The target was the (S)-ureidoglycine aminohydrolase cupin domain-containing protein.

Target sequence: MSGEQAGGQADALRLVAGALTDAPGLALEHEPVAADQVVAGAPTTGYLALDESDAGEIGVWEMSVGAMRDVEVDEVFVVLAGDATVEFESPALAPIELRPGSVVRLEAGMQTVWTVREALRKVFISR

Starting nanobody, numbered sequentially rather than by an antibody scheme: QVQLVETGGGLVQPGGSLRLSCTASGFTFDWFNMYWVRQAPGKGLEWLSGINGNGGTTSYARSVKGRFTISRDNAKNTLYLQMNSLQPDDTAVYFCVKVNLFVQRGKVSYYWGQGTQVTVSS

Co-folded model of the target and the binder:
């Protein structure tokens, strides 16, 4: 069995009460999307946890231009920047078009295709 | 809702062959990489083989390369392990494993079947 530790943003981190975090300005280190999840182009993704607790996780996620398949977890996200389409393979739902200010809820187990036309950055809250 | 059900195990003489099957349900089978993993009595888990979602890329542990063949039939939602030239050391519980890669969180998790016993003895 190969237990892989994915590009680890697993460290516990808490936002400080009353302090500002500039989510659009954070530097995120990117890694290539695994080849068998790439649909088009050579997309990369970056991830940074901002707050981790028993109650869940808040973080920033980013994807460069390209398309990929993914399996979702429970989360709500707000788009900060970018232009993308999310298609739902399972369950069968109409595609959604993301733009800055979009708010979306995803449920665990949704199978999605993300097509990014301008680098997409979102803040997510996972409970 | 995810289910992985292994079948095809049993008792076989040294040098014999078995074909294990793993029937999957509750998810879109061809989206996911799959593994076979075994656990011999008193031993830890041993990864044996992997196959990607469309079946085009396979990999094998050195201990089974040349003797075991992983394959999948995505129309039947079934993963296979053809095991040839079985020896007593191959005696183990064999598990079908679904690989969940969560790209947005940079994580991997695994869903395990219940396993099927393979016993190689005269």
């Amino acid at each position: 069995m190969s237990g892989e530790q994915a590009g680890g943003q697993a460290d516990a981190l808490r936002l400080v009460a009353g302090a500002l975090t500039d989510a659009p300005g954070l530097a995120l280190e990117h890694e290539p999307v695994a080849a068998d999840q790439v649909v088009a182009g050579a997309p990369t993704t970056g991830y940074l946890a901002l707050d981790e607790s028993d109650a869940g996780e808040i973080g920033v996620w980013e994807m460069s231009v390209g398309a990929m398949r993914d399996v979702e977890v429970d989360e709500v996200f707000v788009v900060l920047a970018g232009d993308a389409t999310v298609e739902f393979e399972s369950p069968a739902l109409a595609p959604i078009e993301l733009r800055p200010g979009s708010v979306v809820r995803l449920e665990a187990g949704m199978q999605t295709v993300w097509t990014v036309r301008e680098a997409l950055r979102k803040v997510f809250i996972s409970r | 809702q995810v289910q992985l059900v292994e079948t095809g195990g049993g008792l076989v003489q040294p040098g014999g062959s078995l074909r294990l099957s793993c029937t999957a349900s509750g998810f879109t089978f061809d989206w996911f990489n799959m593994y076979w993993v075994r656990q011999a009595p008193g031993k830890g888990l041993e990864w044996l083989s992997g196959i990607n979602g469309n079946g085009g890329t396979t990999s094998y542990a050195r201990s089974v390369k040349g003797r075991f063949t992983i394959s999948r039939d995505n129309a039947k939602n079934t993963l296979y392990l053809q095991m040839n030239s079985l020896q007593p050391d191959d005696t183990a519980v064999y598990f079908c494993v679904k690989v969940n890669l969560f790209v947005q969180r940079g994580k991997v998790s695994y869903y395990w079947g219940q396993g099927t016993q393979v016993t190689v003895s005269s």

All structures and outcomes here were computed, and none was tested experimentally.

Trial 1 combined W31Y in the binder's CDR1 with Y110N in CDR3, and was predicted to bind worse than the starting design. Neither design could be placed reliably on the target, so no contact could explain the difference.

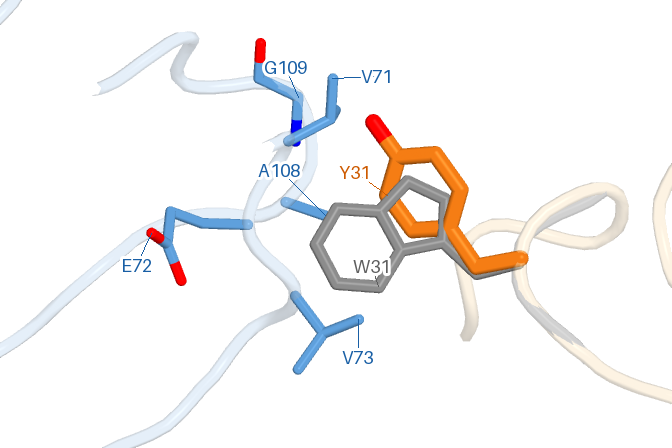
W31Y near target Val71, Glu72 and Val73, with the old binder overlaid on the new pose, the old side chain gray, the new one orange and target residues blue. In every panel, a dashed line is a polar contact in that particular model; a bond that most other predictions lack is treated as absent in the text.

Trial 2 made T28Q in CDR1, and predicted binding was worse. The pose remained uncertain with this longer polar side chain, and the starting design stayed as the parent.

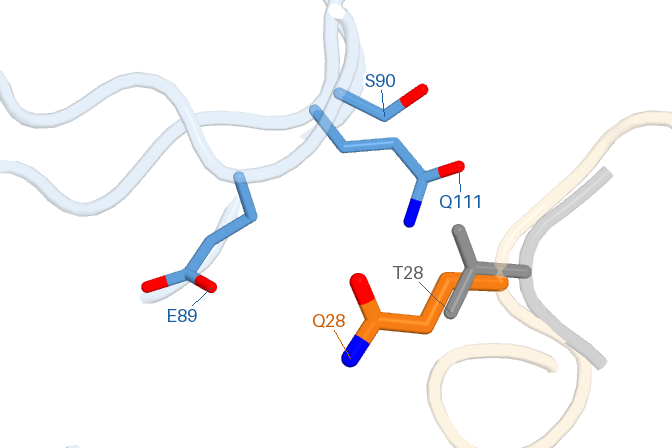
T28Q beside target Glu89, Ser90 and Gln111.

In trial 3, L101I in CDR3 was predicted to bind better and became the parent. The nanobody now had a credible pose, with its Ile101 against target Gln37. Moving the side-chain branch closer to the backbone may have steadied the loop.

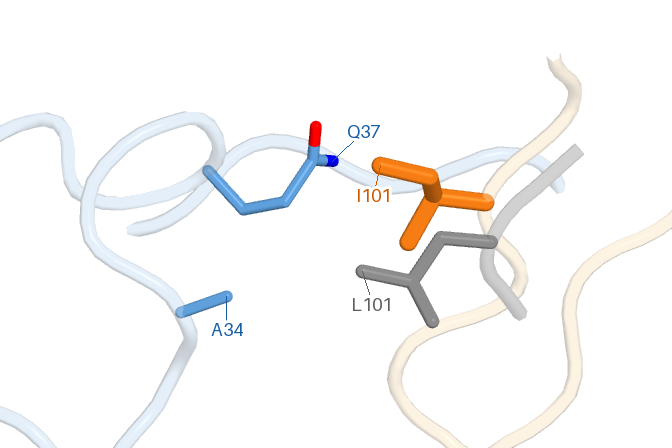
L101I with target Ala34 and Gln37.

Trial 4 paired T28L with the CDR3 mutation G106R, and the design was predicted to bind better. Binder Thr28 had only grazed target Ser90 and Gln111, whereas leucine packed against both and Glu89, with a backbone hydrogen bond to Gln111. Binder Gly106 had lacked a stable contact, but arginine formed a salt bridge with target Glu31, lay against Tyr47 and hydrogen-bonded to the backbone of Glu29 and Thr45.

Elsewhere, binder Arg105 gained a hydrogen bond to target Ser126, while binder Asn33, Ile101 and Val103 lost contacts with target Asp36, Gln37 and Val33, respectively. Either mutation could have contributed, and both were carried forward.

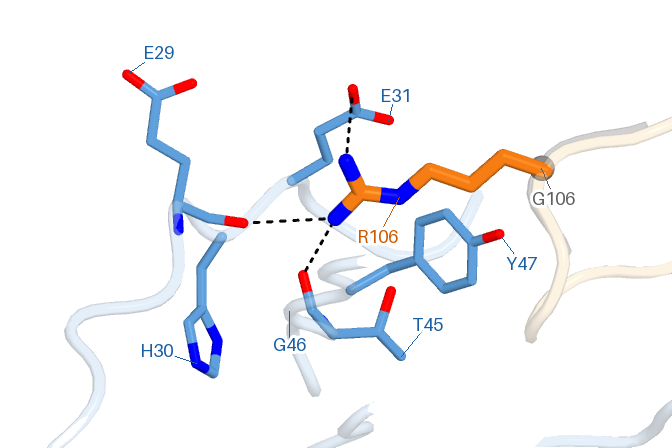
G106R among target Glu29, Glu31, Thr45 and Tyr47.

Trial 5, L28T with Q104H in CDR3, was predicted to bind worse than the parent. Threonine gave up the leucine's packing and backbone hydrogen bond. Binder Gln104 had sat against target Trp61 and Trp114 while hydrogen-bonding to Asp70, Glu72 and Lys122, and histidine kept all but the Glu72 bond. Binder Trp31 also left target Val113, and restored contacts with target Asp36 and Gln37 apparently did not compensate.

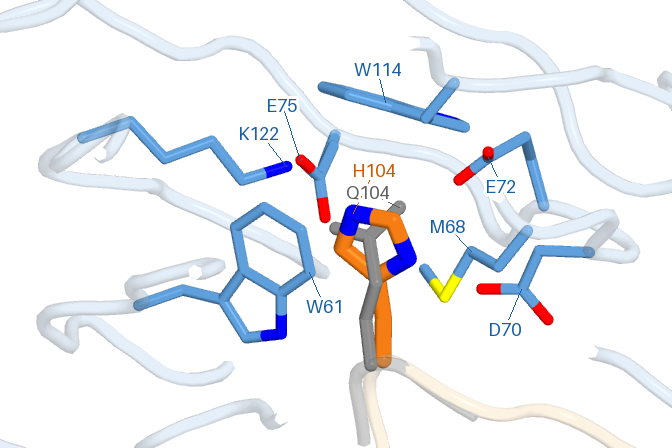
Q104H with target Trp61, Asp70, Glu72, Trp114 and Lys122.

The CDR3 mutation F102Y, in trial 6, gave better predicted binding and was kept. Both rings rested on target Val71, Glu72 and Val73, so the contacts did not explain the gain. A more polar ring may have suited this partly acidic surface.

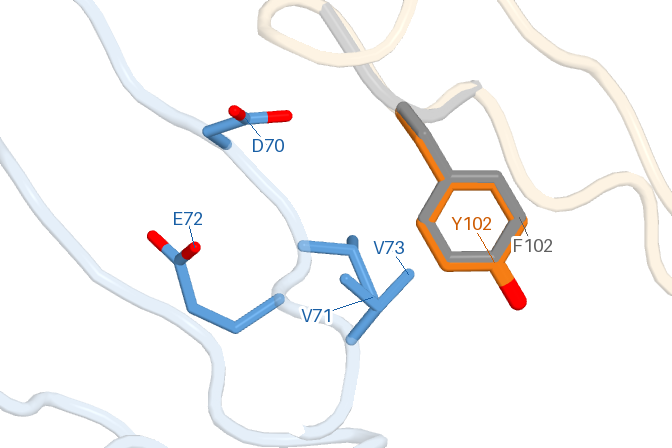
F102Y against target Val71, Glu72 and Val73.

Trial 7 introduced F32H in CDR1 and R105Y in CDR3, and was predicted to bind far worse. Binder Phe32 had packed against target Val71 and Gln111, where histidine offered only a hydrogen bond to Gln111. Binder Arg105 had formed salt bridges with target Glu57 and Glu75. Tyrosine could hydrogen-bond to Glu75 but had no charge to pair with either. The pose also shifted, and binder Gln104 lost its Trp114 contact and a hydrogen bond to Asp70 on the target.

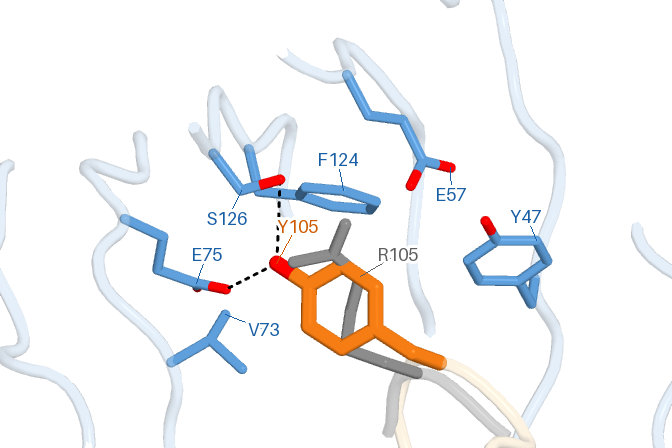
R105Y among target Glu57, Val73, Glu75, Phe124 and Ser126.

With V103W and Q104P in CDR3, trial 8 was predicted to bind much worse. In the parent, binder Val103 fitted against target Gln37, Met68 and Asp70, and both mutated positions made backbone hydrogen bonds to Asp70. The variant had no reliable pose. Tryptophan may have been too bulky, and proline lacks a backbone NH, but their effects could not be separated.

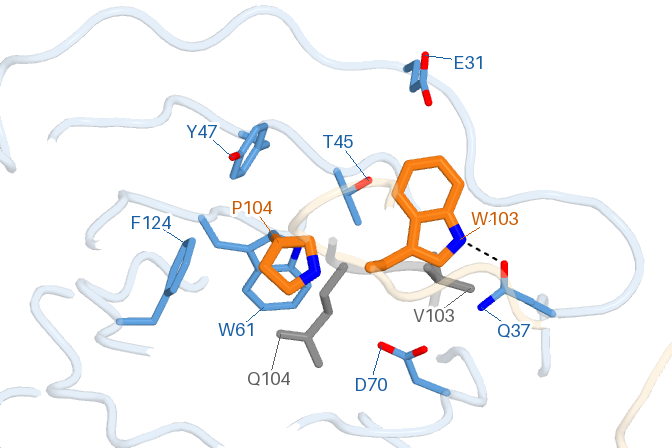
V103W and Q104P with target Gln37, Trp61 and Asp70.

Trial 9 made I101F and Y102H, a pair predicted to bind better, and both entered the parent. Binder Phe101 only brushed target Asp70 and Val71, as isoleucine had. Binder His102 stayed against target Val71 and Val73, left Glu72 and added a hydrogen bond to the Val71 backbone. That bond was a plausible source of the gain, although neither mutation was tested alone.

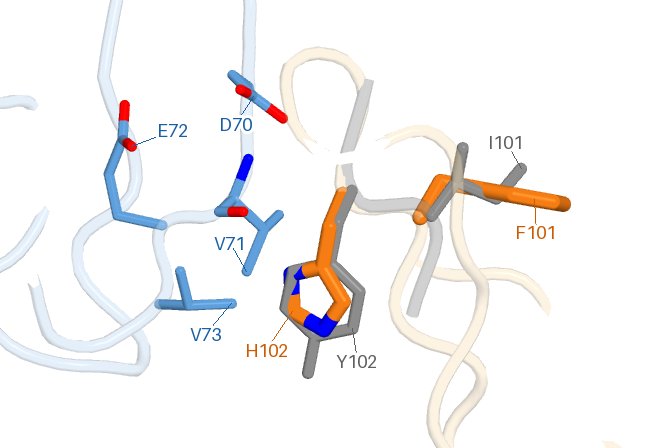
I101F and Y102H beside target Asp70, Val71, Glu72 and Val73.

Predicted binding was worse in trial 10, which combined L28T and H102Y. Binder Thr28 made only glancing contact with target Glu89 and Gln111, and binder Tyr102 lost the bond to the target's Val71 backbone. Either loss could have outweighed the hydrogen bond regained between binder Asn33 and target Asp36.

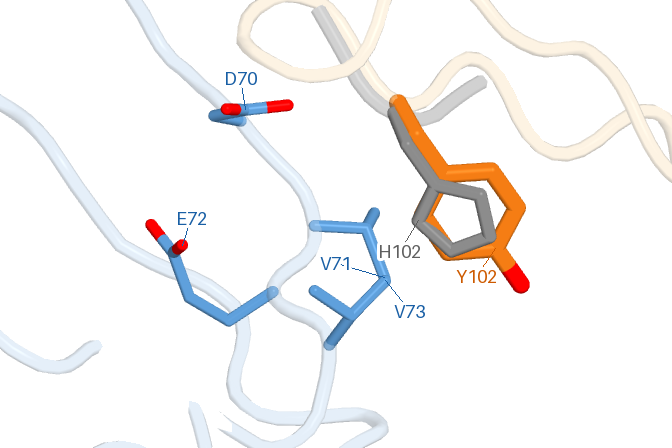
H102Y with target Val71, Glu72 and Val73.

Trial 11 tested Q104A alone, and it was predicted to bind worse. Alanine made backbone hydrogen bonds to target Trp61 and Asp70, but lost the Trp114 packing and the side-chain bonds to Asp70, Glu72 and Lys122. Binder Lys107 gained a salt bridge to target Glu57. Glutamine's amide, both donor and acceptor, seemed well matched to this site of mixed charge.

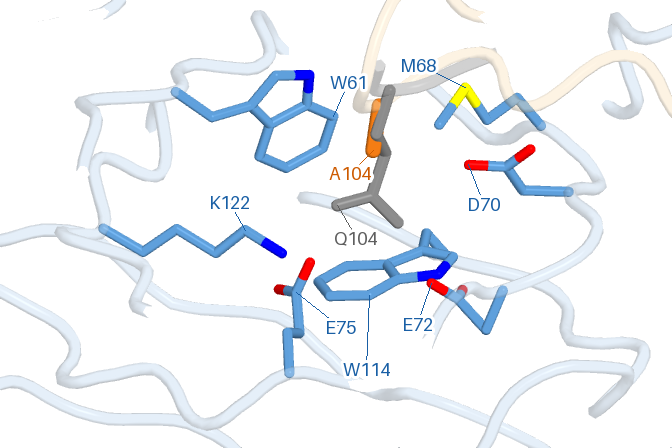
Q104A among target Trp61, Asp70, Glu72, Trp114 and Lys122.

In trial 12, R105Y by itself was predicted to bind far worse. Tyrosine preserved the packing against target Val73 and Phe124 and hydrogen-bonded to Glu75, but the arginine's salt bridges were gone. Even with binder Lys107 picking up target Glu57 the penalty was large, suggesting that the positive charge was needed at position 105 itself.

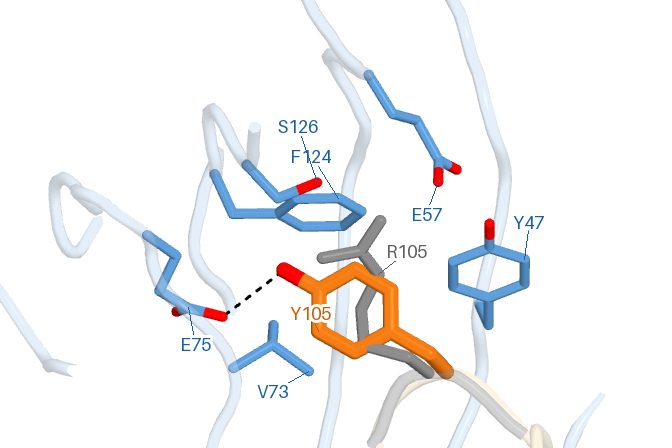
R105Y with target Glu57, Val73, Glu75 and Phe124.

Trial 13 joined L28F to V103I, and predicted binding became much worse. Binder Phe28 retained target Glu89 and the backbone bond to Gln111, but no longer packed against Ser90 or Gln111. Binder Ile103 touched the same residues as valine, so the contacts gave little explanation for so large a drop.

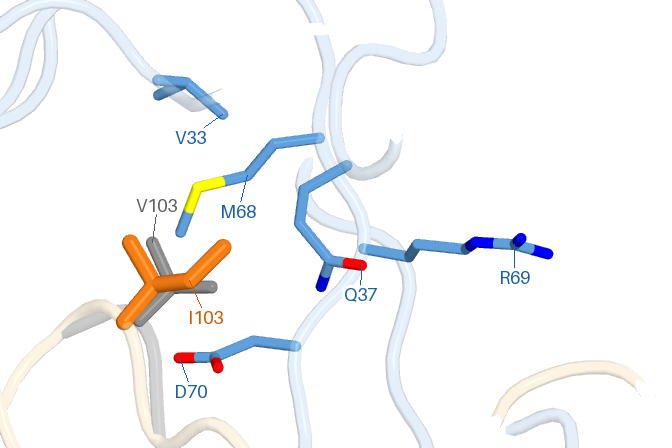
V103I beside target Gln37, Met68 and Asp70.

V103P, in trial 14, was predicted to bind far worse, and the nanobody could no longer be placed with confidence. Proline restricts the backbone and removes its NH, so it probably disrupted the hydrogen bond between binder Val103 and target Asp70, or the loop shape supporting it.

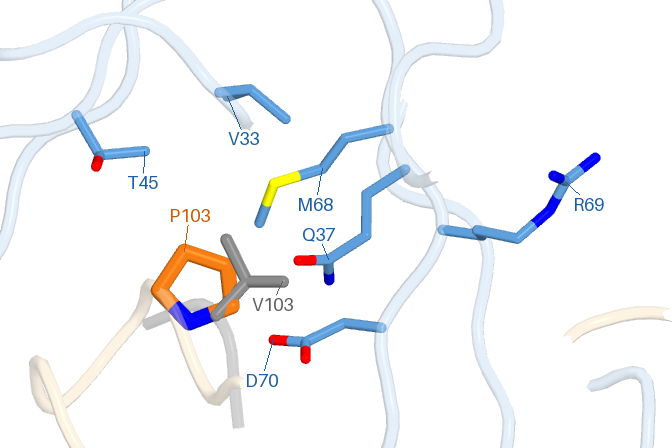
V103P near target Gln37, Met68 and Asp70.

Trial 15 brought F32H and Q104H together and was predicted to bind much worse. Binder His32 kept target Val71 but lost Gln111, and binder Val103 moved from target Gln37 to Thr45. Binder His104 retained the glutamine's hydrogen-bond partners. These modest changes did not readily account for the result, and neither histidine could be singled out.

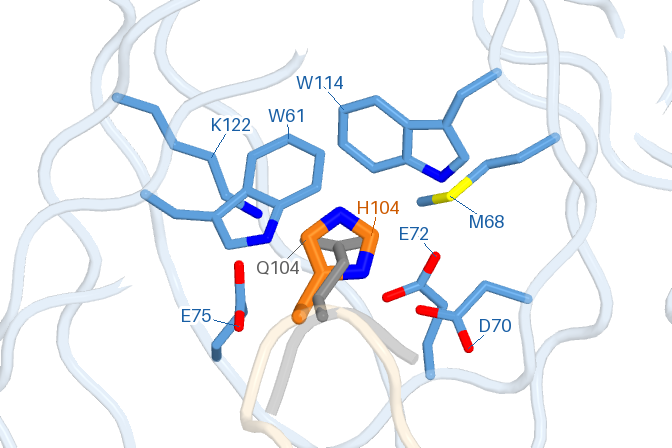
Q104H amid target Trp61, Asp70, Glu72, Trp114 and Lys122.

For trial 16, V103N with R106H, the prediction was far worse binding. Binder Asn103 found hydrogen bonds to target Thr45 and Trp61 but stopped packing against Gln37 and Asp70, and neighbouring binder Gln104 lost its backbone bond to target Asp70. Binder His106 still touched target Glu31, without the arginine's salt bridge, Tyr47 packing or bonds to the target backbone. Histidine was probably too short and too weakly charged, though both mutations may have contributed.

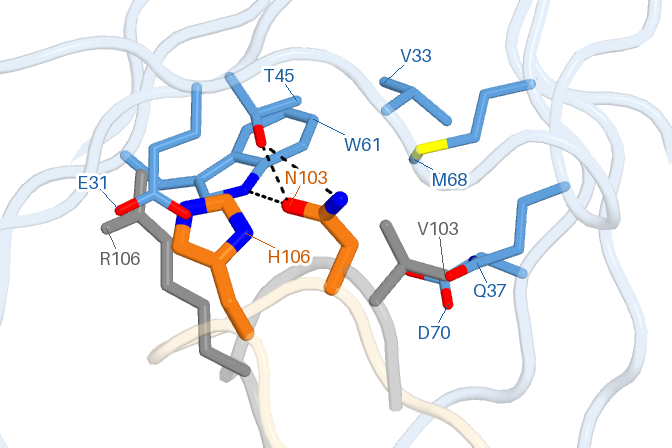
V103N and R106H with target Glu31, Thr45, Trp61, Met68 and Asp70.

Trial 17 made R105N, which was predicted to bind far worse. Asparagine touched only target Tyr47, giving up both the salt bridges and the packing against Val73 and Phe124. Next door, binder Gln104 lost hydrogen bonds to target Asp70 and Glu72. Together with the tyrosine result, this pointed to a need for both charge and reach.

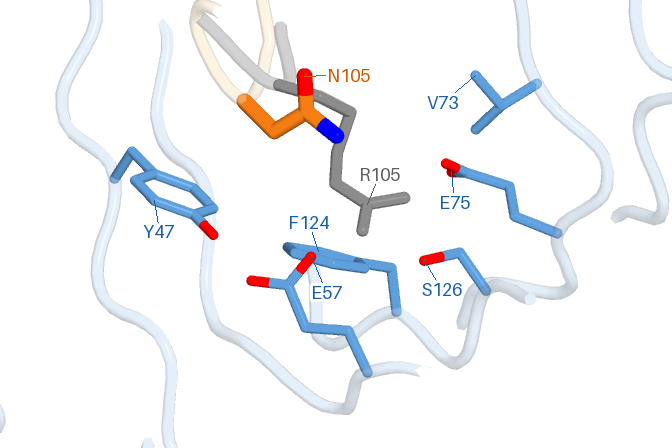
R105N among target Tyr47, Glu57, Glu75 and Phe124.

In trial 18, L28F alone was predicted to bind worse. The ring kept the contacts with target Glu89 and Gln111 but lost Ser90, suggesting that leucine fitted this patch more closely. The drop was smaller than in trial 13, implying that V103I had added a cost there, perhaps through crowding.

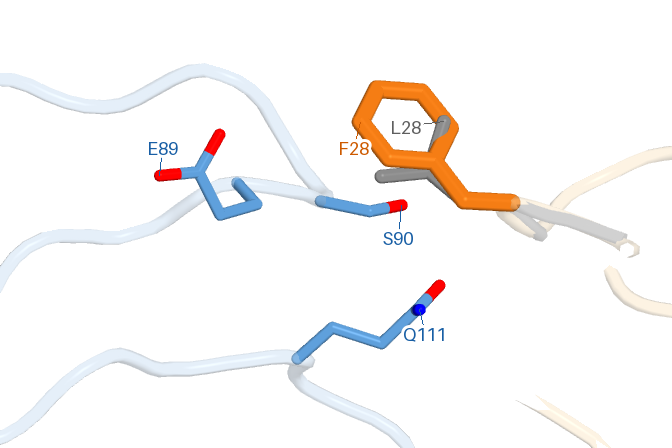
L28F against target Glu89, Ser90 and Gln111.

The best design was therefore that of trial 9, which carried T28L, L101F, F102H and G106R and was predicted to bind far better than the start.

Its sequence: QVQLVETGGGLVQPGGSLRLSCTASGFLFDWFNMYWVRQAPGKGLEWLSGINGNGGTTSYARSVKGRFTISRDNAKNTLYLQMNSLQPDDTAVYFCVKVNFHVQRRKVSYYWGQGTQVTVSS

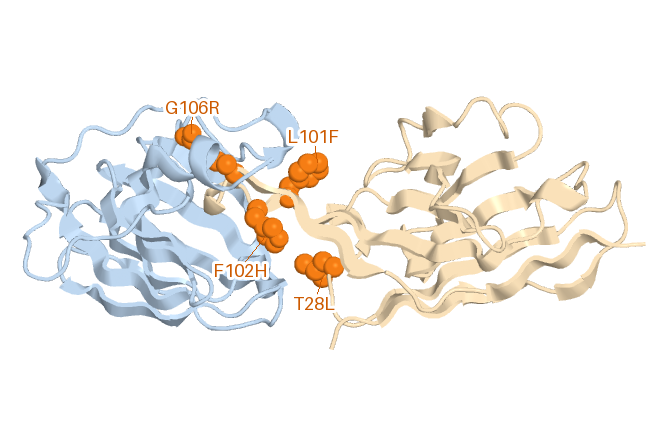
The final complex, with the target pale blue, the binder pale orange and side chains that differ from the start as orange spheres.

The predictions favored an interface carried by binder residues 102 to 106 of CDR3. At 102 they favored a polar ring, with histidine able to bond to the target's Val71 backbone. At 103, compact valine fitted against target Gln37 and Met68 with its backbone bonded to Asp70. At 104, glutamine linked target Asp70, Glu72 and Lys122 beside the tryptophans. Arginine at 105 paired with target Glu57 and Glu75, and arginine at 106 with target Glu31. In CDR1, hydrophobic Leu28, Trp31 and Phe32 covered the patch around target Gln111.

The predictions went most strongly against neutral replacements for binder Arg105 and proline at 103, and also against trimming Gln104 or enlarging Leu28. Larger or polar residues at 103, and histidine at 32, 104 or 106, also looked best avoided, although these were only tried alongside other mutations.